# Fitting a nanobody to a glutaredoxin surface

How does a protein grip a surface made largely of loops, where tyrosine rings, prolines and exposed backbone lie beside acidic side chains? Nonpolar groups gain from being covered, but a buried polar group needs a partner to replace the water it loses. This is the problem posed by our target, a glutaredoxin from Bacillota.

Target sequence: MKKITAFYLTGCPYCANAKKALKDLIAENPEYGKVEIDWIEETQHPDLVAGHQYYYDPSMFDGFHKLYEAQPGESFEETKANVRRVLDYALKY

Starting nanobody: QVQLQESGGGLVQPGGSLRLSCAASGTISEIYYMGWYRQAPGKERELVASIYYDGTTNYAESVEGRFTISRDNVKNTLYLQMNSLKPEDTAMYYCRDGHYRSWGQGTQVTVSS

Structure prediction before any mutation:
Amino acid sequence: MKKITAFYLTGCPYCANAKKALKDLIAENPEYGKVEIDWIEETQHPDLVAGHQYYYDPSMFDGFHKLYEAQPGESFEETKANVRRVLDYALKY
Amino acid sequence: QVQLQESGGGLVQPGGSLRLSCAASGTISEIYYMGWYRQAPGKERELVASIYYDGTTNYAESVEGRFTISRDNVKNTLYLQMNSLKPEDTAMYYCRDGHYRSWGQGTQVTVSS
């Protein structure tokens, strides 16, 4: 099972959507609750952000391998589908 | 990359107003997130206000109702209108873009009676 790093920004609506989607997904499938996600606020931890290539928040990584990056205009349903893919990845590998 | 230059700071009396500007060296229409942060002496840098490309805004509780963030994509400029200023608003103010994660050099705001 892979540990996931999620970079976010305080006040970001897409980050809030991803966190809500995560809660909803765990409620639907408790196995998703086994995935460890380390949420890192990017302005407070520039040393931890270093070496990760992304432009939009949130962005989710396995190490330096990007799994998901939010896009402008992304709907909640699209965010939830993307977060599900990250959780499925983490459980599978 | 983008370079950010803040301006509009200064010395003002309590209850006064200032308008901060953040000029960008490139177009900001593709920049998803921009924000104003501040840092007072001996304190950590904190988010003051942010604006997303869809017009969504967020404000620190301490400034809500007094400050207004806006952006002009034609002039490639981010603004912070600061009204009803208080001594606790005294800080160095920085703008930041969320795409390139660039910081400006800062502009000082001092609210003193």
């Amino acid at each position: 099972m892979k540990k996931i790093t999620a970079f976010y920004l305080t006040g970001c609506p897409y980050c809030a959507n991803a966190k809500k989607a995560l809660k909803d997904l765990i409620a639907e499938n408790p196995e998703y609750g086994k995935v460890e996600i380390d949420w890192i606020e990017e302005t407070q931890h520039p040393d931890l952000v270093a070496g990760h290539q992304y432009y939009y928040d949130p962005s989710m990584f396995d190490g330096f391998h990007k799994l998901y990056e939010a896009q402008p205009g992304e709907s909640f349903e699209e965010t939830k589908a993307n977060v599900r893919r990250v959780l499925d990845y983490a459980l599978k590998y | 990359q983008v370079q950010l230059q803040e301006s509009g700071g200064g010395l003002v009396q309590p209850g006064g107003s200032l308008r901060l500007s953040c000029a960008a060296s490139g177009t900001i229409s593709e920049i998803y997130y921009m924000g104003w942060y501040r840092q007072a002496p001996g304190k950590e840098r904190e988010l003051v206000a942010s604006i997303y490309y869809d017009g969504t805004t967020n404000y620190a509780e301490s400034v809500e109702g007094r400050f207004t963030i806006s952006r002009d994509n034609v002039k490639n400029t981010l603004y912070l209108q600061m009204n009803s200023l208080k001594p606790e608003d005294t800080a160095m103010y920085y703008c930041r873009d969320g795409h390139y994660r660039s910081w400006g050099q800062g502009t000082q705001v001092t609210v003193s009676s």

Residues are numbered sequentially along each chain, without an antibody numbering scheme. All structures and binding effects here are model predictions, not experimental findings.

The site includes the target's L9 to Y14, the acidic and polar E41 to Q44, the tyrosine-rich Y54 to D57, and the loop around P72. A script chooses the edits, and each variant is compared with its parent, the best design so far. Edits always refer to the binder.

## Y52→N

What happens when a CDR2 tyrosine becomes a small amide?

Result: Y52→N is predicted to bind far more weakly. The parent's ring rests against the target's C12 and P13, whereas the variant cannot be placed reliably. Asparagine probably offers too little surface to cover this nonpolar patch.

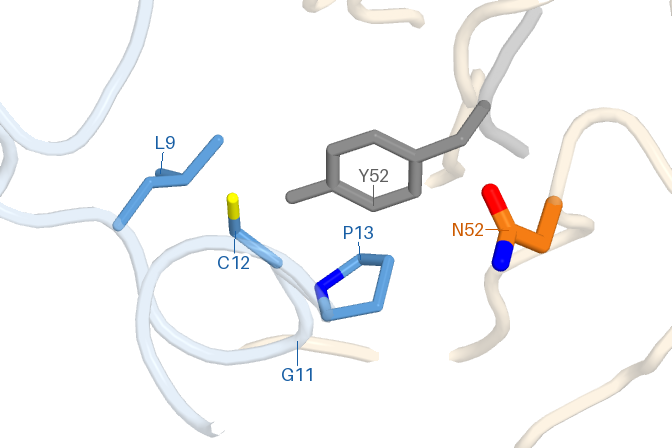
Y52→N near target L9, G11, C12 and P13, with the old side chain gray, the new one orange and target residues blue. In every panel, a dashed line is a polar contact in that particular model; a bond that most other predictions lack is treated as absent in the text.

## Y32→F

Does this CDR1 tyrosine need its hydroxyl?

Result: Y32→F leaves predicted binding about the same, and the parent stays. Either ring lies against the target's Y14, Y56 and P72, so the hydroxyl seems to add little in this setting.

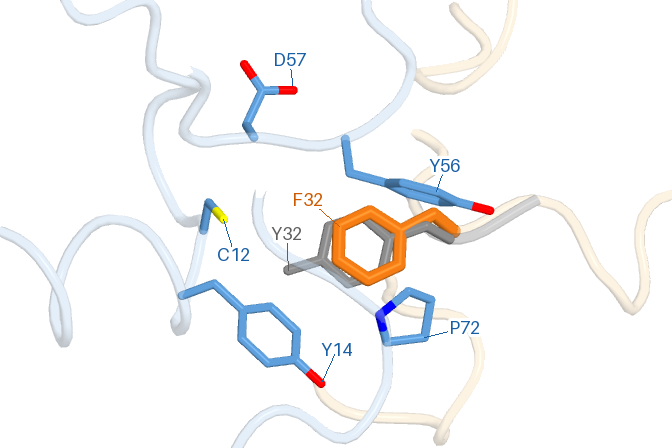
Y32→F among target C12, Y14, Y56, D57 and P72.

## G98→A

What does an added methyl group do in CDR3?

Result: G98→A scores level with the parent and is not kept. Glycine grazes the target's Y55, and alanine also brushes L9 and E42, while binder Y33 gains contact with target C12. These additions are apparently too light to matter.

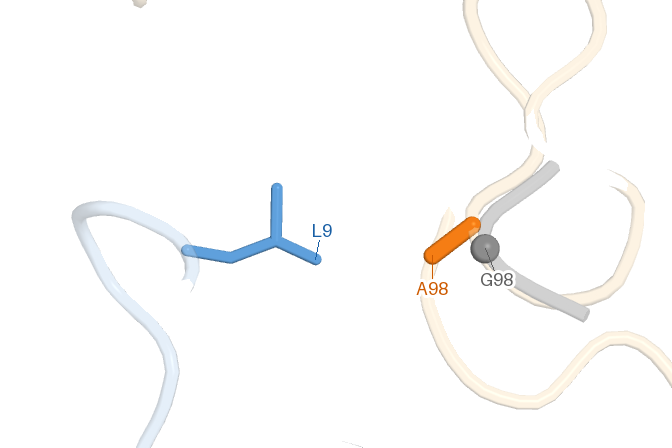
G98→A beside target L9.

## Y53→N

How does asparagine fare one position further along CDR2?

Result: Y53→N is predicted to weaken binding. Tyrosine leans on the target's P72, but asparagine finds no lasting partner. Aromatic faces pair well with proline rings, and losing that pairing is the likely cost.

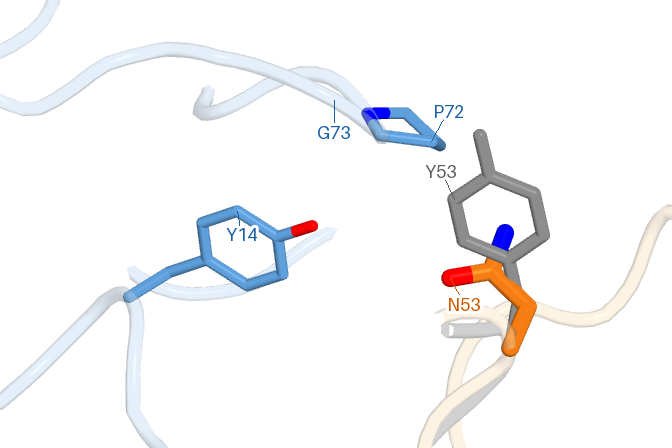
Y53→N near target Y14, P72 and G73.

## Y32→L, Y52→R, Y53→L and D54→G

What if CDR1 and CDR2 change together?

Result: Predicted binding is much weaker, with no dependable model of the complex. The edits remove the rings that meet the target's C12 to Y14, Y56 and P72, along with binder D54, which has no steady partner. Lost aromatic surface is a plausible cause, but no single edit can be blamed.

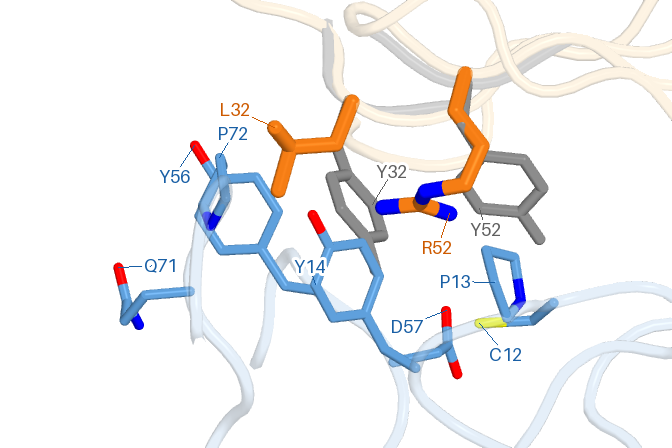
Y52→R and Y32→L laid onto the parent's pose, with target C12, P13, Y14, Y56, D57 and P72.

## Y32→M, T56→M, R96→N and G98→I

What about edits spread across all three CDRs?

Result: This variant scores far below the parent, and its placement is uncertain. It gives up the ring of binder Y32 and the salt bridge from binder R96 to target E42. It also enlarges binder T56 and G98, which only skim target P13 and Y55. Lost contacts or crowding could each contribute.

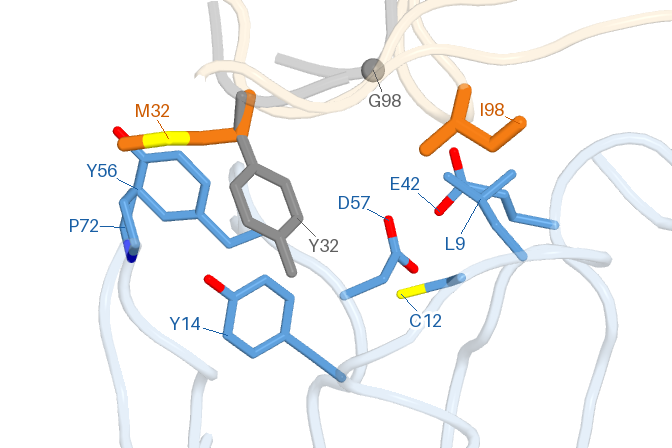
Y32→M and G98→I laid onto the parent's pose, with target L9, C12, Y14, E42, Y56, D57 and P72.

## H99→Y

What follows from a larger ring in CDR3?

Result: H99→Y is predicted to bind more tightly and becomes the parent. Histidine touches the target's Y55, while tyrosine spans both Y55 and Y56. Binder Y32 also gains a hydrogen bond to the backbone of target D57. The broader ring seems to suit these neighbouring tyrosines.

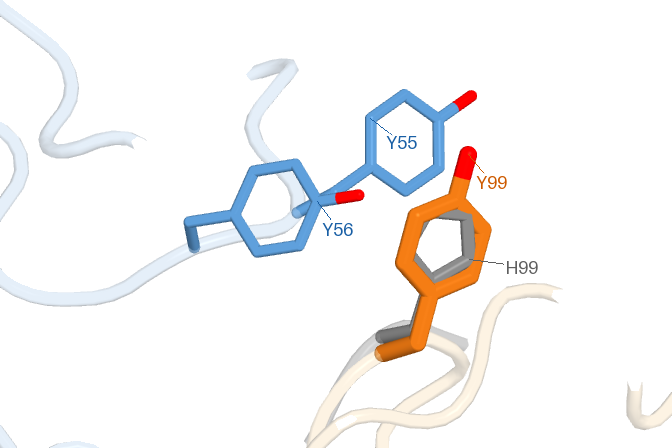
H99→Y beside target Y55 and Y56.

## Y52→A

Can a methyl group stand in for the ring at position 52?

Result: Y52→A is predicted to bind far worse. Contact with the target's C12 and P13 disappears and the binder shifts. Its Y32 loses target Y56 and the D57 backbone bond, and its Y33 leaves target L9. The ring may therefore help hold CDR1 in place too.

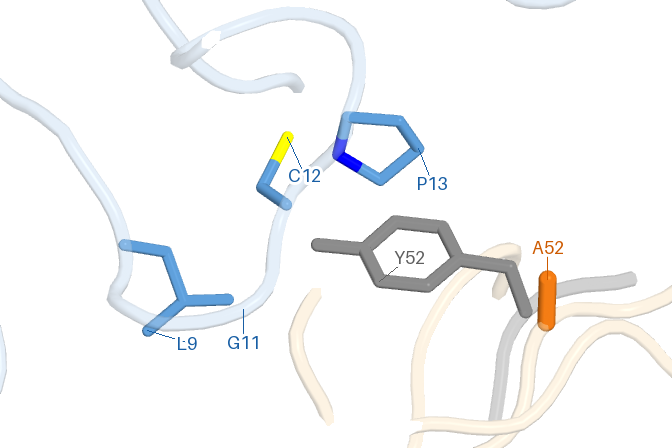
Y52→A near target L9, G11, C12 and P13.

## Y52→S

And a hydroxyl without the ring?

Result: Y52→S scores far below the parent, and no trustworthy arrangement emerges. Serine shares tyrosine's hydroxyl but presumably has neither the reach nor the flat face to cover the target's C12 and P13.

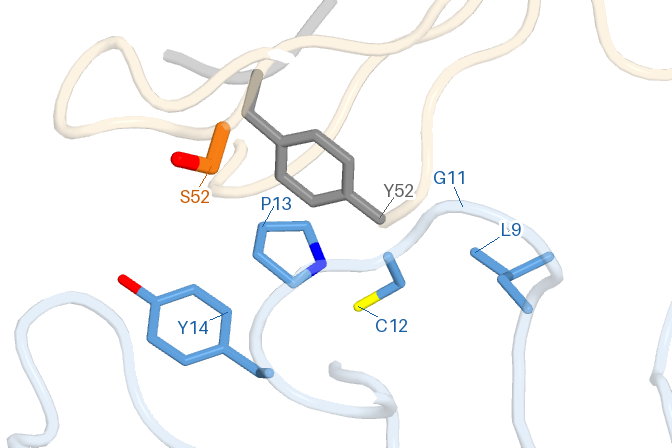
Y52→S near target L9 and G11 to Y14.

## Y52→F

What about the ring without the hydroxyl?

Result: Predicted binding is weaker with Y52→F, though the drop is smaller than with alanine or serine. Phenylalanine keeps the target's C12 and P13 and adds Y14. These contacts do not explain the loss, and touching more residues need not mean a better fit.

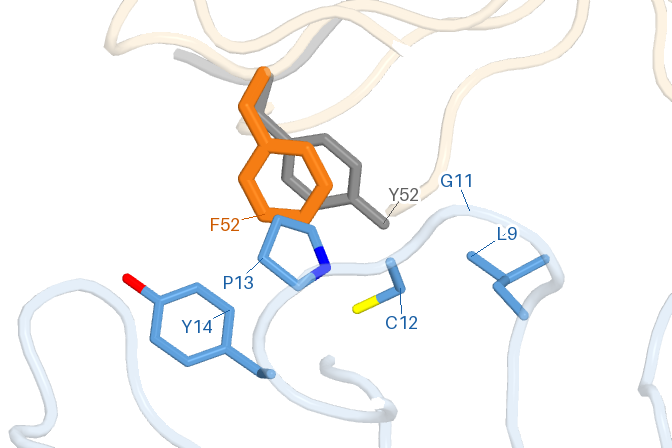
Y52→F near target L9 and G11 to Y14.

## N58→L

What does a nonpolar side chain of similar size do at this CDR2 position?

Result: N58→L is predicted to bind worse. Both residues sit against the target's G11, and binder Y53 gains contact with target Y14, so the contacts give no clear reason. Leucine may be a poor match for the exposed backbone around a glycine.

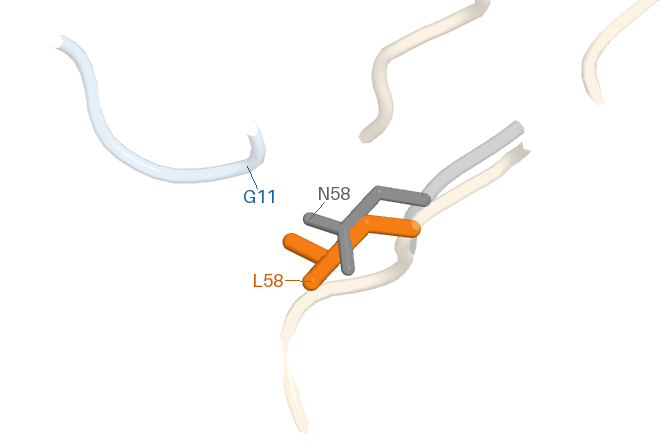
N58→L beside target G11.

## Y32→P, G98→S, Y99→F and R101→N

How does the binder respond to these changes in CDR1 and CDR3?

Result: Predicted binding is far weaker, and the complex cannot be modelled with confidence. In the parent, Y32 meets target Y56, D57 and P72, Y99 meets Y55 and Y56, and R101 meets E42 and Y54. All are altered, along with the glycine. Proline might also distort CDR1, but these effects cannot be separated.

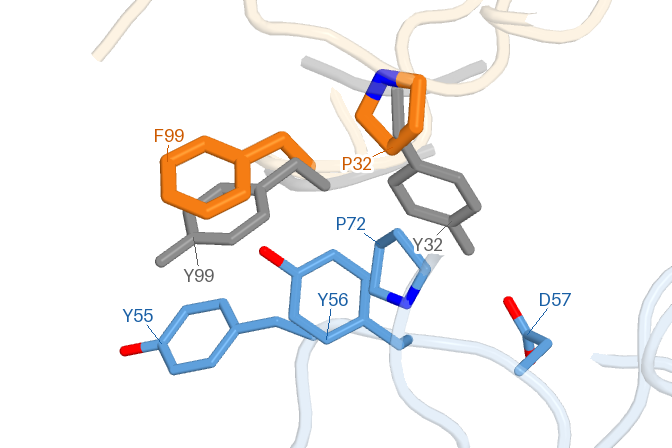
Y32→P and Y99→F laid onto the parent's pose, with target Y55, Y56, D57 and P72.

## Y53→L

Is nonpolar character enough at position 53?

Result: Y53→L is predicted to bind more weakly. Like asparagine, leucine fails to hold the target's P72, suggesting that reach and shape matter. Binder Y32 trades its hydrogen bond to the target's D57 backbone for one to Y14, and binder R101 loses target E42.

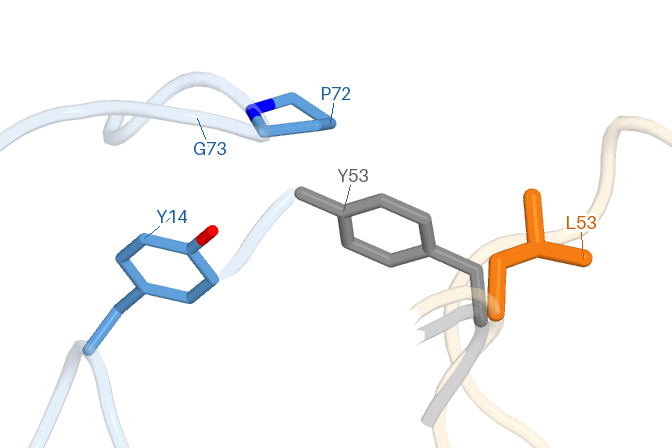
Y53→L near target Y14, P72 and G73.

## Y52→H

How does a smaller, more polar ring compare with tyrosine?

Result: Y52→H scores below the parent. Histidine meets the target's P13 and Y14 but lets go of C12. Among single edits here, rings cost less than alanine, serine or asparagine, which points to a need for a flat face.

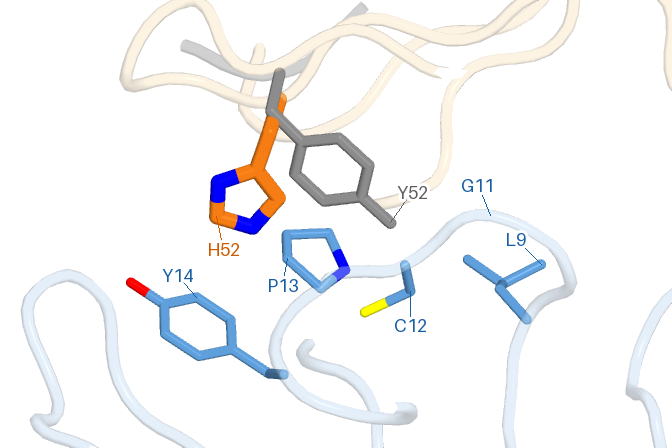
Y52→H near target L9 and G11 to Y14.

## R96→D

What happens when a charge in CDR3 is reversed?

Result: R96→D is predicted to weaken binding greatly, leaving the binder's position unresolved. Arginine lies along the target's E42 and T43 and forms a salt bridge with E42. Aspartate is shorter and would bring a negative charge toward that glutamate, so both repulsion and lost surface are plausible causes.

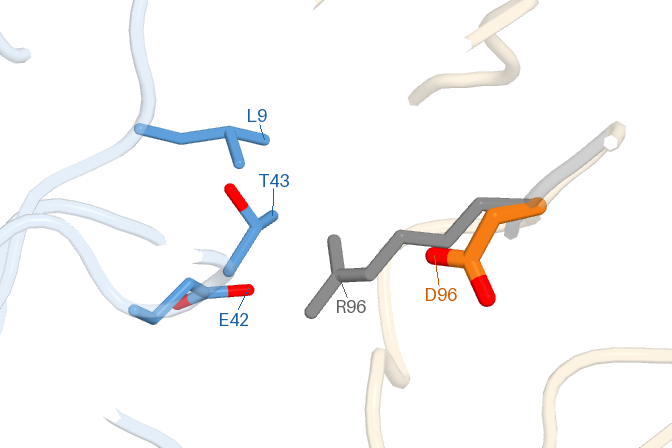
R96→D laid onto the parent's pose, with target L9, E42 and T43.

## Y52→F, N58→Y, R96→Y and R101→H

What if both CDR3 arginines become rings while CDR2 also changes?

Result: The variant is predicted to bind better and becomes the parent. Binder F52 covers target C12 to Y14, and binder Y58 extends from target G11 to T10. Binder Y96 replaces the salt bridge with a hydrogen bond to target E42 and keeps T43. Binder H101 also hydrogen-bonds to E42, retains the bond to the target's Y54 backbone and reaches Y55.

In CDR1, E30 gains a hydrogen bond to target Y56 and Y33 one to the target's T10 backbone, while Y32 leaves target P72. The salt bridge appears replaceable, but no edit earns the credit alone. Y52→F by itself scores below the same parent, so the other edits either offset its cost or change its setting.

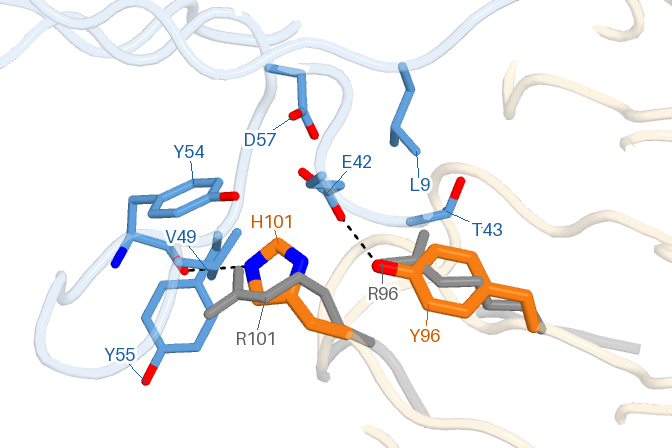
R101→H and R96→Y with target L9, E42, T43, V49, Y54, Y55 and D57.

## E30→G, Y33→L, F52→K and H101→R

What comes of restoring one arginine alongside edits in CDR1 and CDR2?

Result: This variant is predicted to bind much more weakly and has no reliable placement. It removes the side chains that meet target Y56 (binder E30), L9 and T10 (Y33), C12 to Y14 (F52), and E42, Y54 and Y55 (H101). Lysine seems ill suited to the patch at P13, but its share of the loss is unknown.

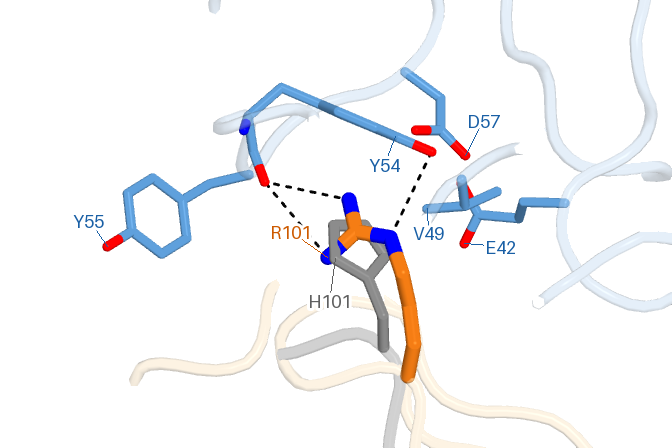
H101→R with target E42, V49, Y54, Y55 and D57.

## Y96→F

Does the tyrosine at position 96 need its hydroxyl?

Result: Y96→F is predicted to strengthen binding and is kept. The hydrogen bond to target E42 goes, and the ring now nestles against L9, E42 and T43. Binder Y32 regains target Y14 and P72 while losing a hydrogen bond to D57, though it still bonds to that residue's backbone. Binder Y33 adds target C12. Nonpolar fit seems worth more here than the hydroxyl, perhaps because binder H101 still partners E42.

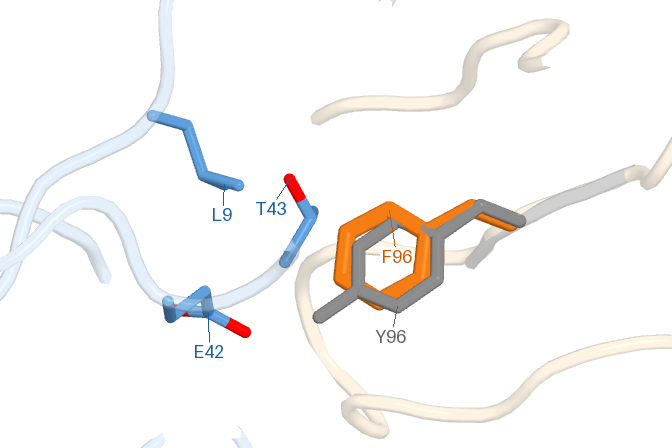
Y96→F with target L9, E42 and T43.

## The final design

The best design overall carries Y52→F, N58→Y, R96→F, H99→Y and R101→H. It is predicted to bind far more tightly than the starting nanobody, and its interface is modelled with confidence.

Final sequence: QVQLQESGGGLVQPGGSLRLSCAASGTISEIYYMGWYRQAPGKERELVASIFYDGTTYYAESVEGRFTISRDNVKNTLYLQMNSLKPEDTAMYYCFDGYYHSWGQGTQVTVSS

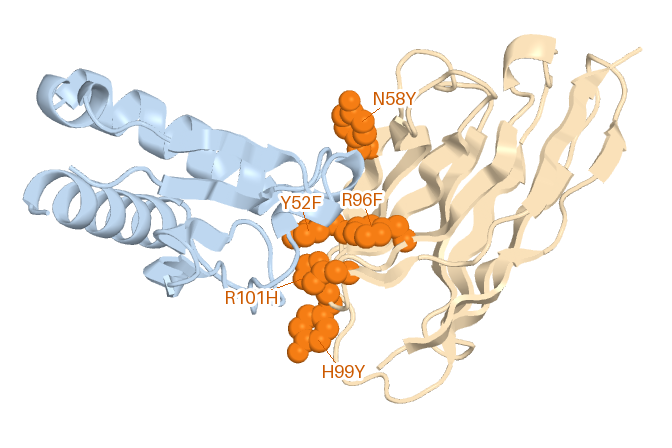
The whole final complex, with the target pale blue, the binder pale orange and side chains that differ from the start as orange spheres.

## What this target wants from a binder

The predictions favor broad aromatic coverage supported by hydrogen bonds. Binder position 52 needs a ring over the target's C12 and P13, with tyrosine preferred in single edits and phenylalanine accepted in combination. Position 53 favors tyrosine at target P72, and position 99 favors tyrosine over histidine across target Y55 and Y56. At position 96, phenylalanine against target L9, E42 and T43 scores above tyrosine. Position 32 accepts either of those rings in the starting design.

Other features have support only from combined edits or modelled contacts. Binder H101 pairs with target E42 and the backbone of Y54 and Y55, binder Y58 covers target T10 and G11, and binder E30 and Y33 bond to target Y56 and the T10 backbone respectively. Framework residues Y37, R45, L47 and W103 add contact with the target's T10, T43 and Q44.

The predictions argue against small side chains at binder position 52, asparagine or leucine at 53, leucine at 58 and aspartate at 96. They also discourage removing several interface rings at once.